# Interface substitutions in a minibinder against L-dopachrome isomerase

The target is L-dopachrome isomerase from Protostomia.

Target sequence: MPLFRIETNVPKSKVPDDFLKTTSKLIAKVLSKPESYCAVLIVPEQMMSFGGSTEPTGQASLMSIGQLGVAQNKVISAALFKHIEETLGIPQNRMYITFTDSPTSVVGYQGTTFHEIFG

Starting binder sequence: SNKEPTDDEAAAAYAEIYEVTDGMTEDEQGDYIKDSLKNGPKALKKLARERLKQMLMNSKFIIRTLPDTEENRKLKEKSRERYADYKKVLGL

Computed backbone of the complex, before any changes:
Amino acid sequence: MPLFRIETNVPKSKVPDDFLKTTSKLIAKVLSKPESYCAVLIVPEQMMSFGGSTEPTGQASLMSIGQLGVAQNKVISAALFKHIEETLGIPQNRMYITFTDSPTSVVGYQGTTFHEIFG
Amino acid sequence: SNKEPTDDEAAAAYAEIYEVTDGMTEDEQGDYIKDSLKNGPKALKKLARERLKQMLMNSKFIIRTLPDTEENRKLKEKSRERYADYKKVLGL
């Protein structure tokens, strides 16, 4: 159920070959969900700015059904910002990550929704 | 009177659960979470309850979505046991 998406102006050549793998494992760990439920997308080489500067930046989102409360998001944010800085070189003060705790009714899977799957 | 944990206390409790359970099996995680619910401070009990709700959801997902193949049989059986156990602990 987790979806993690990041768009960045970082060149594709500077994205680690294992970025999808390491990010998927981190998302699974911080959300306590099986990695088989996690989806990760990175979109490099985008025209972007932050604070009027085109230095390395990114825009990210994490959607999940649950585990995205006030306390959890503080911990998850710290882990994600650290990971992104270490892997992509984006300073933590040059991007935003949005967190969306979704109801089961708005997430589809296998031609139905998690509302039906979970009852 | 001051029963609610602060945001910092709750974040520390979530981080503790995350750090302690990293690398544990599902059963080891369940044992730690149940101990935290029984013996932990207020903030840890709160975040352990939220973690157990997530573990309940993960069990239900496995039961409902994984194909009924021989390869999946043991995992689905164990997930049904975990679901029943977690539901009971949560009082649901």

All structures are generated computationally, and the effects on binding are predicted from those models rather than measured.

## Contacts along binder helices 1 and 3

The first mutant, A15F/Q54L, is compared with the starting design, which serves as the reference until a mutant outranks it. Binder A15, in helix 1, rests against target V75, while Q54, in helix 3, hydrogen-bonds to target K33 and lies against K33 and Q67. The predicted call is worse. F15 still meets V75, and L54 touches target S32, K33 and Q67 but cannot form the hydrogen bond. That loss is a plausible cause, although crowding by F15 could also contribute.

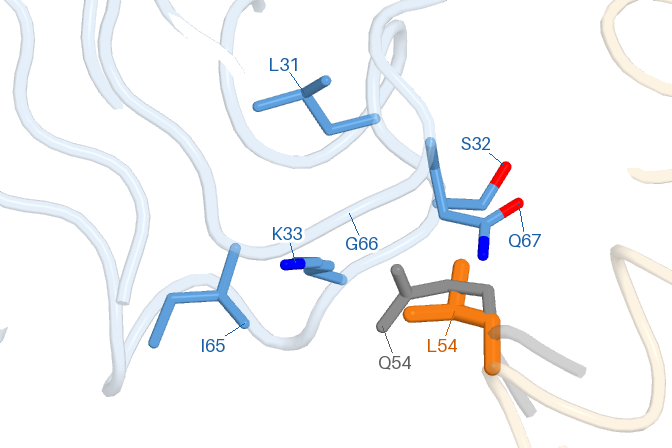
Q54L beside target S32, K33 and Q67, with the old side chain in gray, the new one in orange and target residues in blue. Throughout, dashed lines are the polar contacts of just the one model drawn; some don't hold up in repeat predictions, and the text doesn't count them.

D7I replaces a helix 1 aspartate that only grazes target V70. Should this substitution be made, recognition of the target is expected to continue essentially unaltered. I7 settles against V70, and binder R64 gains contact with target I117. Isoleucine suits a valine neighbour, but this contact may be too peripheral to matter.

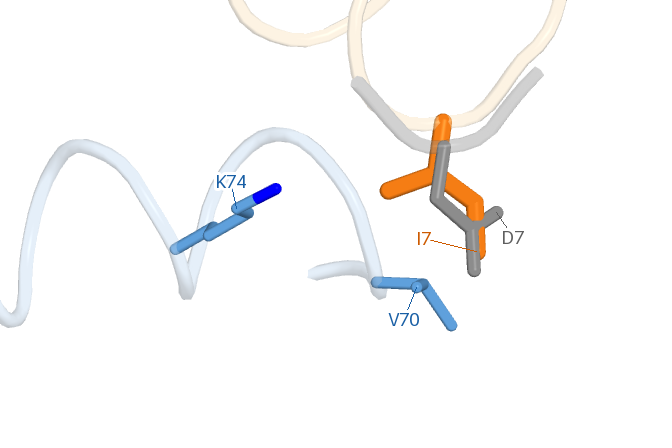
D7I with target V70 and K74.

In D22E/R51M, the first substitution alters a binder loop residue that forms a salt bridge with target K29. The second removes a helix 3 arginine that lies against target S32 and hydrogen-bonds to it. In the modelled complex, the pair is an affinity-reducing change. E22 preserves the salt bridge, whereas M51 only brushes target S32 and Q67. Contacts gained by binder N58 and R64, with target Y37 and I117 respectively, do not compensate. Loss of the arginine's interactions is the likelier cause, though neither substitution is tested alone.

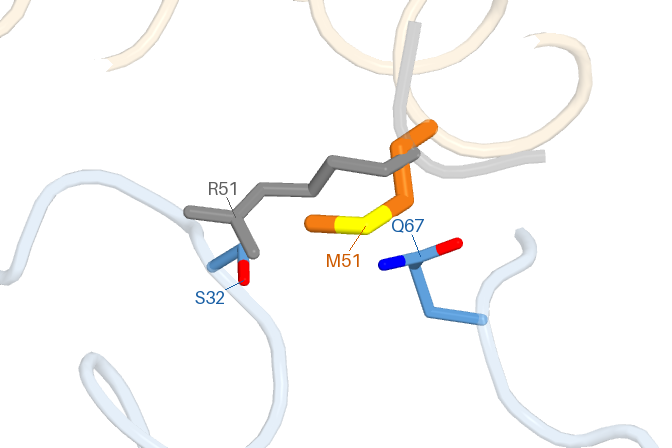
R51M with target S32 and Q67.

A15I/R64E changes the binder alanine next to target V75 and the helix 3 arginine that hydrogen-bonds to the backbone of target I117. The pair appears to impair predicted binding severely. The mutant cannot be placed reliably on the target, so its contacts are unknown. A glutamate side chain cannot donate a hydrogen bond to a backbone carbonyl, and β-branched isoleucine suits a helix less well than alanine; either could contribute.

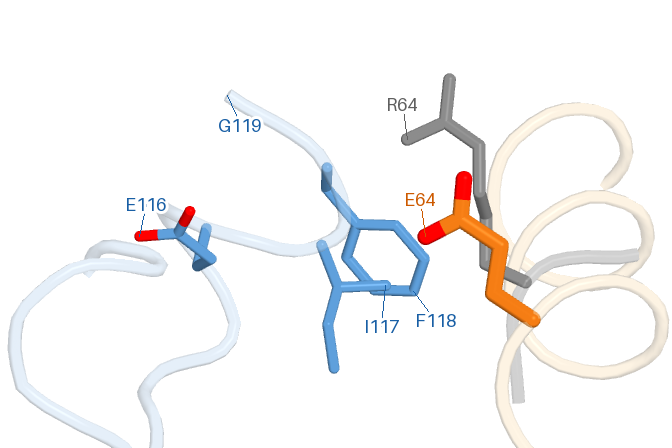
R64E near target E116, I117, F118 and G119.

## Helix 4 and the margins of the interface

A84K places a lysine in binder helix 4, where the alanine has no persistent contact with the target. The computed call is no appreciable difference. K84 has no persistent contact either, which probably explains why the added length and charge are tolerated.

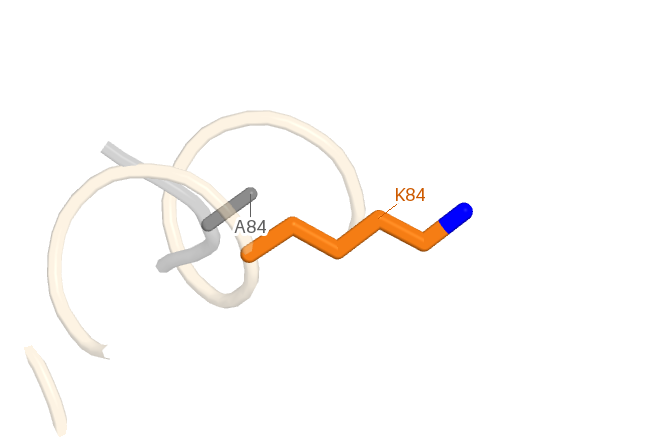
A84K, with no target residue near enough to be shown.

D7V returns to the binder aspartate at the fringe of target V70. With valine here, recognition is predicted to stay much as it is. V7 makes closer contact with V70, as isoleucine does. Together, the two mutants suggest that a small hydrophobic contact at this edge adds little.

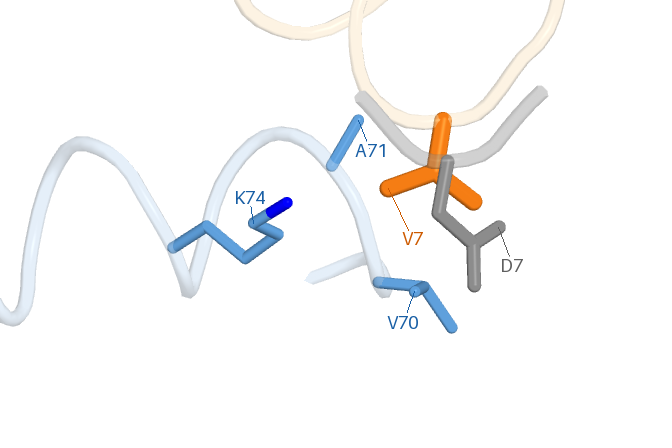
D7V with target V70, A71 and K74.

E50N shortens and neutralizes a helix 3 glutamate that makes only glancing contact with target Q67 and Q72. For the bound complex, this is computed to be a roughly affinity-neutral change. N50 remains just as loosely associated with both glutamines, so neither side chain seems to contribute much.

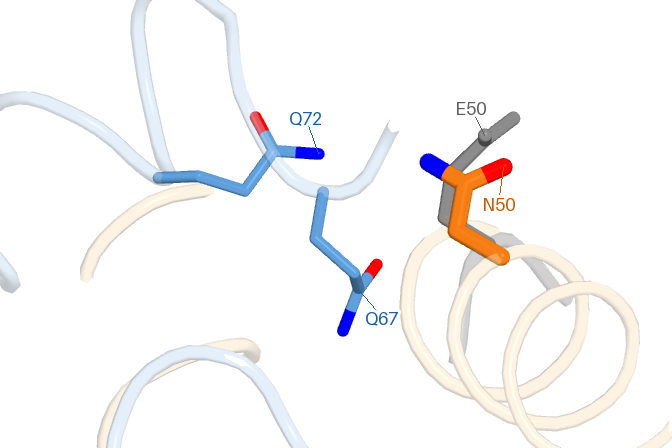
E50N with target Q67 and Q72.

## Residues facing target K29 to P34

Q54F puts an aromatic ring in place of the binder glutamine that hydrogen-bonds to target K33 and touches Q67. In the prediction, it appears to impair binding. F54 lies against target K33 and P34 without the hydrogen bond. Nearby, binder N58 gains packing and a hydrogen bond with target Y37, while binder T65 loses contact with target Y109. As with the mutant containing Q54L, the result suggests that this site needs a polar partner.

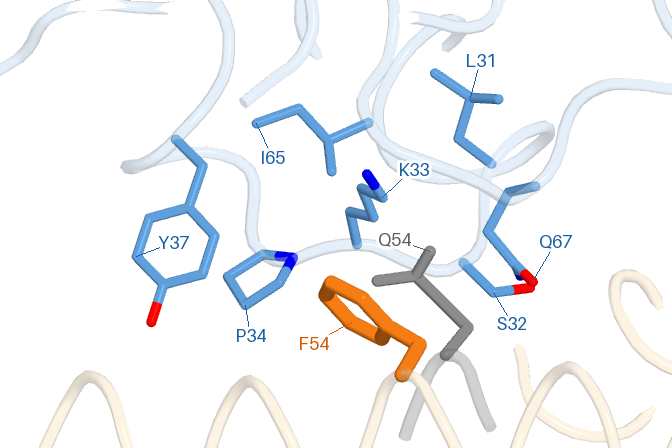
Q54F among target residues including K33, P34, Y37 and Q67.

Y14H replaces a helix 1 tyrosine that hydrogen-bonds to the backbone of target V30 and rests on Q72 and V75. The call from the model is worse. No dependable bound arrangement emerges, so contacts cannot explain the result. One possibility is that histidine is too short to reach the backbone as the tyrosine hydroxyl does.

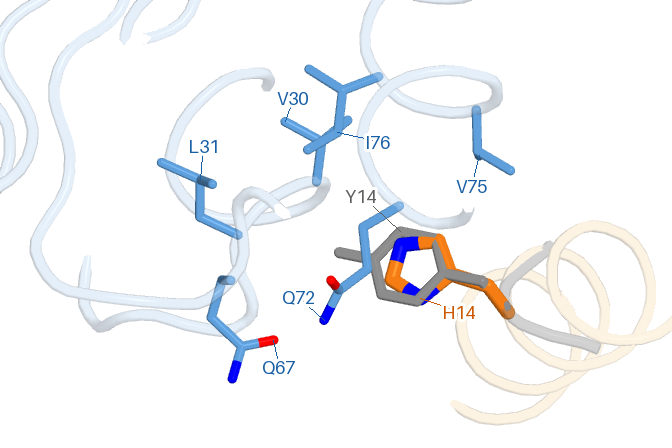
Y14H near target V30, Q67, Q72 and V75.

Y18L changes the tyrosine one turn further along helix 1, which lies against target K29 and V30. Should it be made, recognition of the target is predicted to improve greatly, and this mutant becomes the reference. L18 keeps only the V30 contact, but other binder residues gain: Y14 hydrogen-bonds to target Q67, the N58 backbone hydrogen-bonds to target Y37, and R64 packs against target I117. Removing the bulky ring may let both helices seat more favourably.

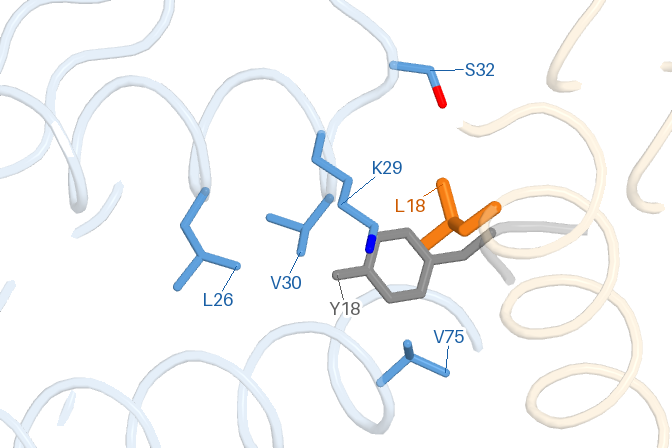
Y18L with target residues including K29, V30 and V75.

## The target's aromatic patch and the V30 region

F61P/T65K, made on the Y18L background, alters two helix 3 residues. Binder F61 sits among target Y37, Y109, F114 and F118, and T65 touches target Y109 and I117. For the binder in complex, the variant is a predicted affinity-reducing change. P61 reaches only I117 and F118, and K65 scarcely meets I117. Binder E50 gains a hydrogen bond to target Q72, but those from binder Y14 to Q67 and Q54 to K33 disappear, as does the packing of binder D22 on K29. Proline may distort the helix and cover the patch poorly, although the lysine's share cannot be separated.

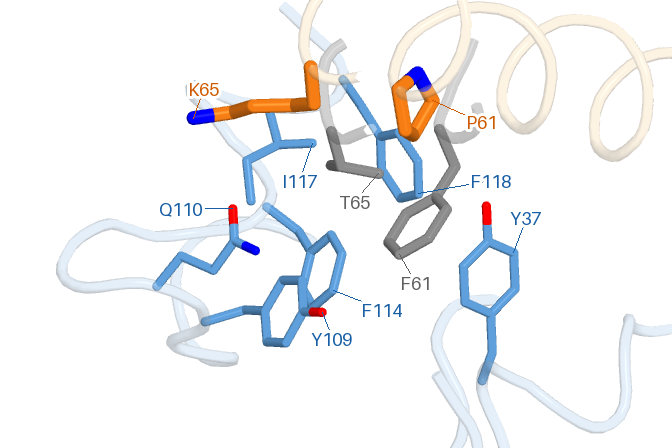
F61P/T65K with target Y37, Y109, F114, I117 and F118.

L18N/F61M replaces the binder leucine on target V30 and the phenylalanine in the aromatic patch. The pair appears to have almost no effect on computed binding. N18 only skims target K29, V30 and S32, while M61 contacts target M1, P34, Y37, F114 and F118. Binder T65 gains hydrogen bonds to target Y37 and, through its backbone, Q110; the N58 backbone loses its bond to Y37. Position 18 may mainly need to be smaller than tyrosine, or a loss there may be offset by a gain at 61.

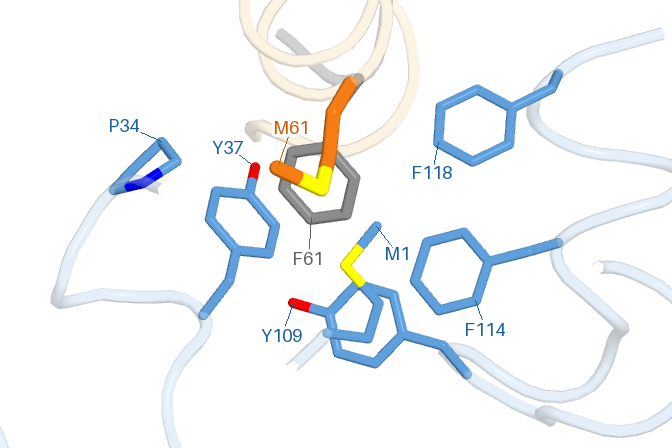
F61M with target M1, P34, Y37, F114 and F118.

Y14H is next made on the Y18L reference, where the binder tyrosine hydrogen-bonds to target Q67 as well as the V30 backbone. The predicted call is again worse. H14 retains the packing on target Q72 and V75 but makes neither hydrogen bond, and binder R64 loses its packing on target I117. This supports the inference that the reach and hydroxyl of tyrosine matter beyond the contact its ring provides.

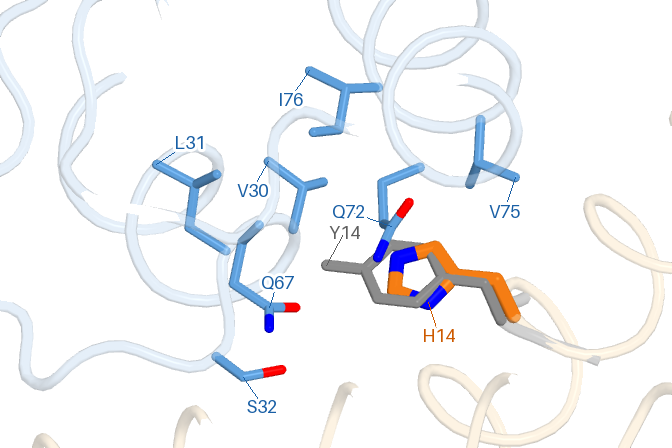
Y14H with target V30, S32, Q67, Q72 and V75.

F61L substitutes an aliphatic side chain for the binder ring that contacts target Y37, Y109, F114 and F118. With this substitution, recognition is expected to improve, and Y18L/F61L becomes the reference. L61 keeps Y37, F114 and F118. Binder T65 hydrogen-bonds to target Y37 and, through its backbone, to Q110, while the N58 backbone bond to Y37 and the R64 packing on I117 are lost. The same T65 bonds accompany M61, suggesting that a less bulky hydrophobic residue lets this end of helix 3 fit the target more closely.

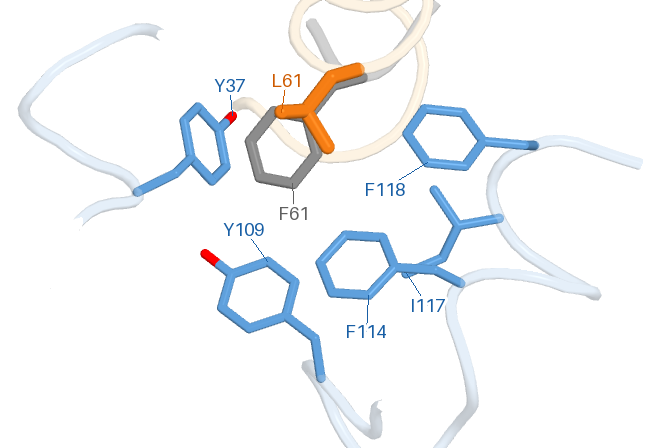
F61L with target Y37, Y109, F114, I117 and F118.

## Helix 3 at the target's S32 to P34 loop

N58D, made on Y18L/F61L, introduces a charge where the binder asparagine hydrogen-bonds to the backbone of target S32 and rests on P34. In the complex, it is modelled as an affinity-reducing change. D58 has only marginal contact with S32, K33 and P34. Binder A11 and D22 lose their packing on target A71 and K29, and Y14 loses its bond to target Q67, although E50 gains one to target Q72. Aspartate has nearly the shape of asparagine but lacks the amide donor, which is probably what the target backbone requires.

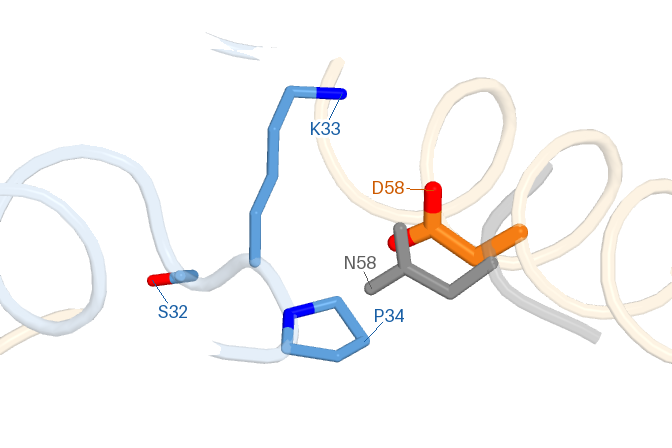
N58D with target S32, K33 and P34.

Q54D puts a shorter, acidic residue in place of the binder glutamine, which in this reference touches target S32, K33 and Q67 and hydrogen-bonds to K33. The substitution appears to weaken predicted binding. D54 forms a salt bridge with K33 and still touches Q67, but the hydrogen bonds from binder Y14 to Q67 and from N58 to the S32 backbone are lost. The charge pair may not repay the cost of placing a carboxylate near the loop's backbone carbonyls.

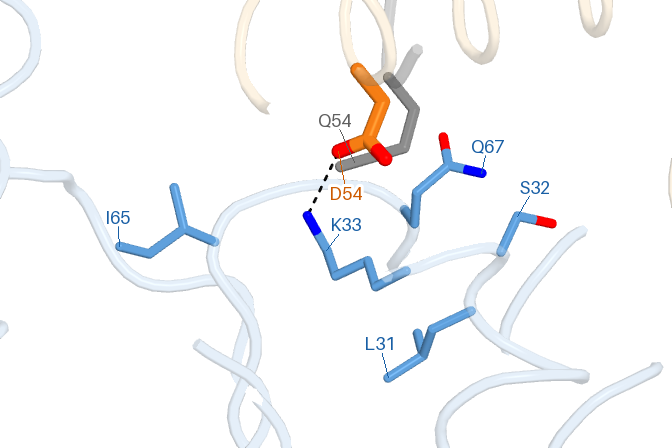
Q54D with target S32, K33 and Q67.

L47M/Q54N changes a helix 3 leucine that hardly reaches target Q72 and shortens the same glutamine beside S32, K33 and Q67. The computed call is better, and the mutant becomes the reference. M47 lies against target A71 and Q72. N54 keeps the K33 hydrogen bond and the Q67 contact, and adds hydrogen bonds to the backbone of target L31 and S32. The short amide can donate where aspartate cannot, and flexible methionine reaches further than leucine. Either or both may account for the gain.

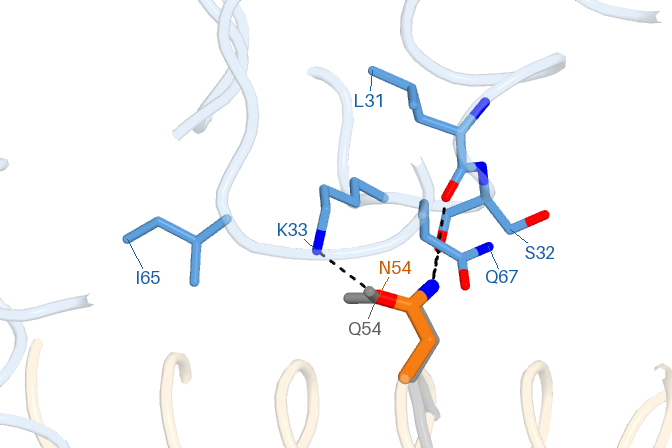
Q54N with target L31, S32, K33 and Q67.

## The interface as a whole

The best design is Y18L/L47M/Q54N/F61L. It is predicted to bind far better than the starting design, and its interface is modelled with confidence.

Final binder sequence: SNKEPTDDEAAAAYAEILEVTDGMTEDEQGDYIKDSLKNGPKALKKMARERLKNMLMNSKLIIRTLPDTEENRKLKEKSRERYADYKKVLGL

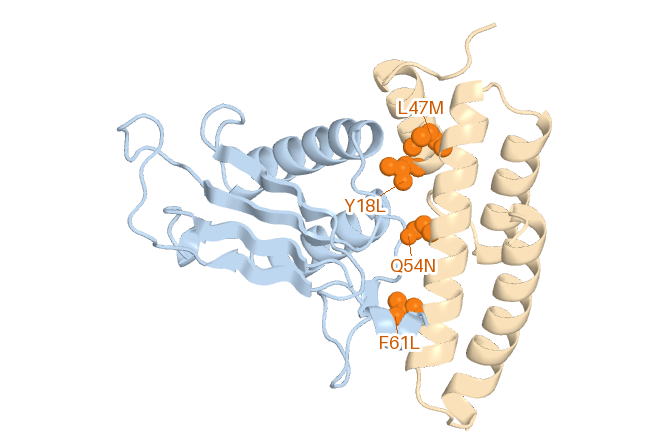
The final complex, with the target in pale blue, the binder in pale orange and side chains that differ from the start as orange spheres.

On binder helix 1, the predictions favour tyrosine at 14, which reaches the target's V30 backbone and Q67, and a residue smaller than tyrosine at 18, with leucine the best supported. On helix 3, they favour neutral amides at 54 and 58 that can hydrogen-bond to target L31 to K33. They also favour leucine at 61 against target Y37, F114 and F118, with T65 bonding alongside. Methionine at 47 is supported only together with N54.

The best model retains salt bridges from binder D8 and D22 to target K74 and K29, the packing of binder M57 on target M1, I65 and F118, and hydrogen bonds from binder R51 to target S32 and from K60 and R64 to the target's C-terminal backbone.

The predictions disfavour histidine at binder position 14, aspartate at 54 or 58, and phenylalanine at 54. On the weaker evidence of paired substitutions, they also argue against leucine at 54, larger residues at 15, proline at 61 with lysine at 65, and removal of R51 or R64. The substitutions tried at 7, 50 and 84 make little predicted difference.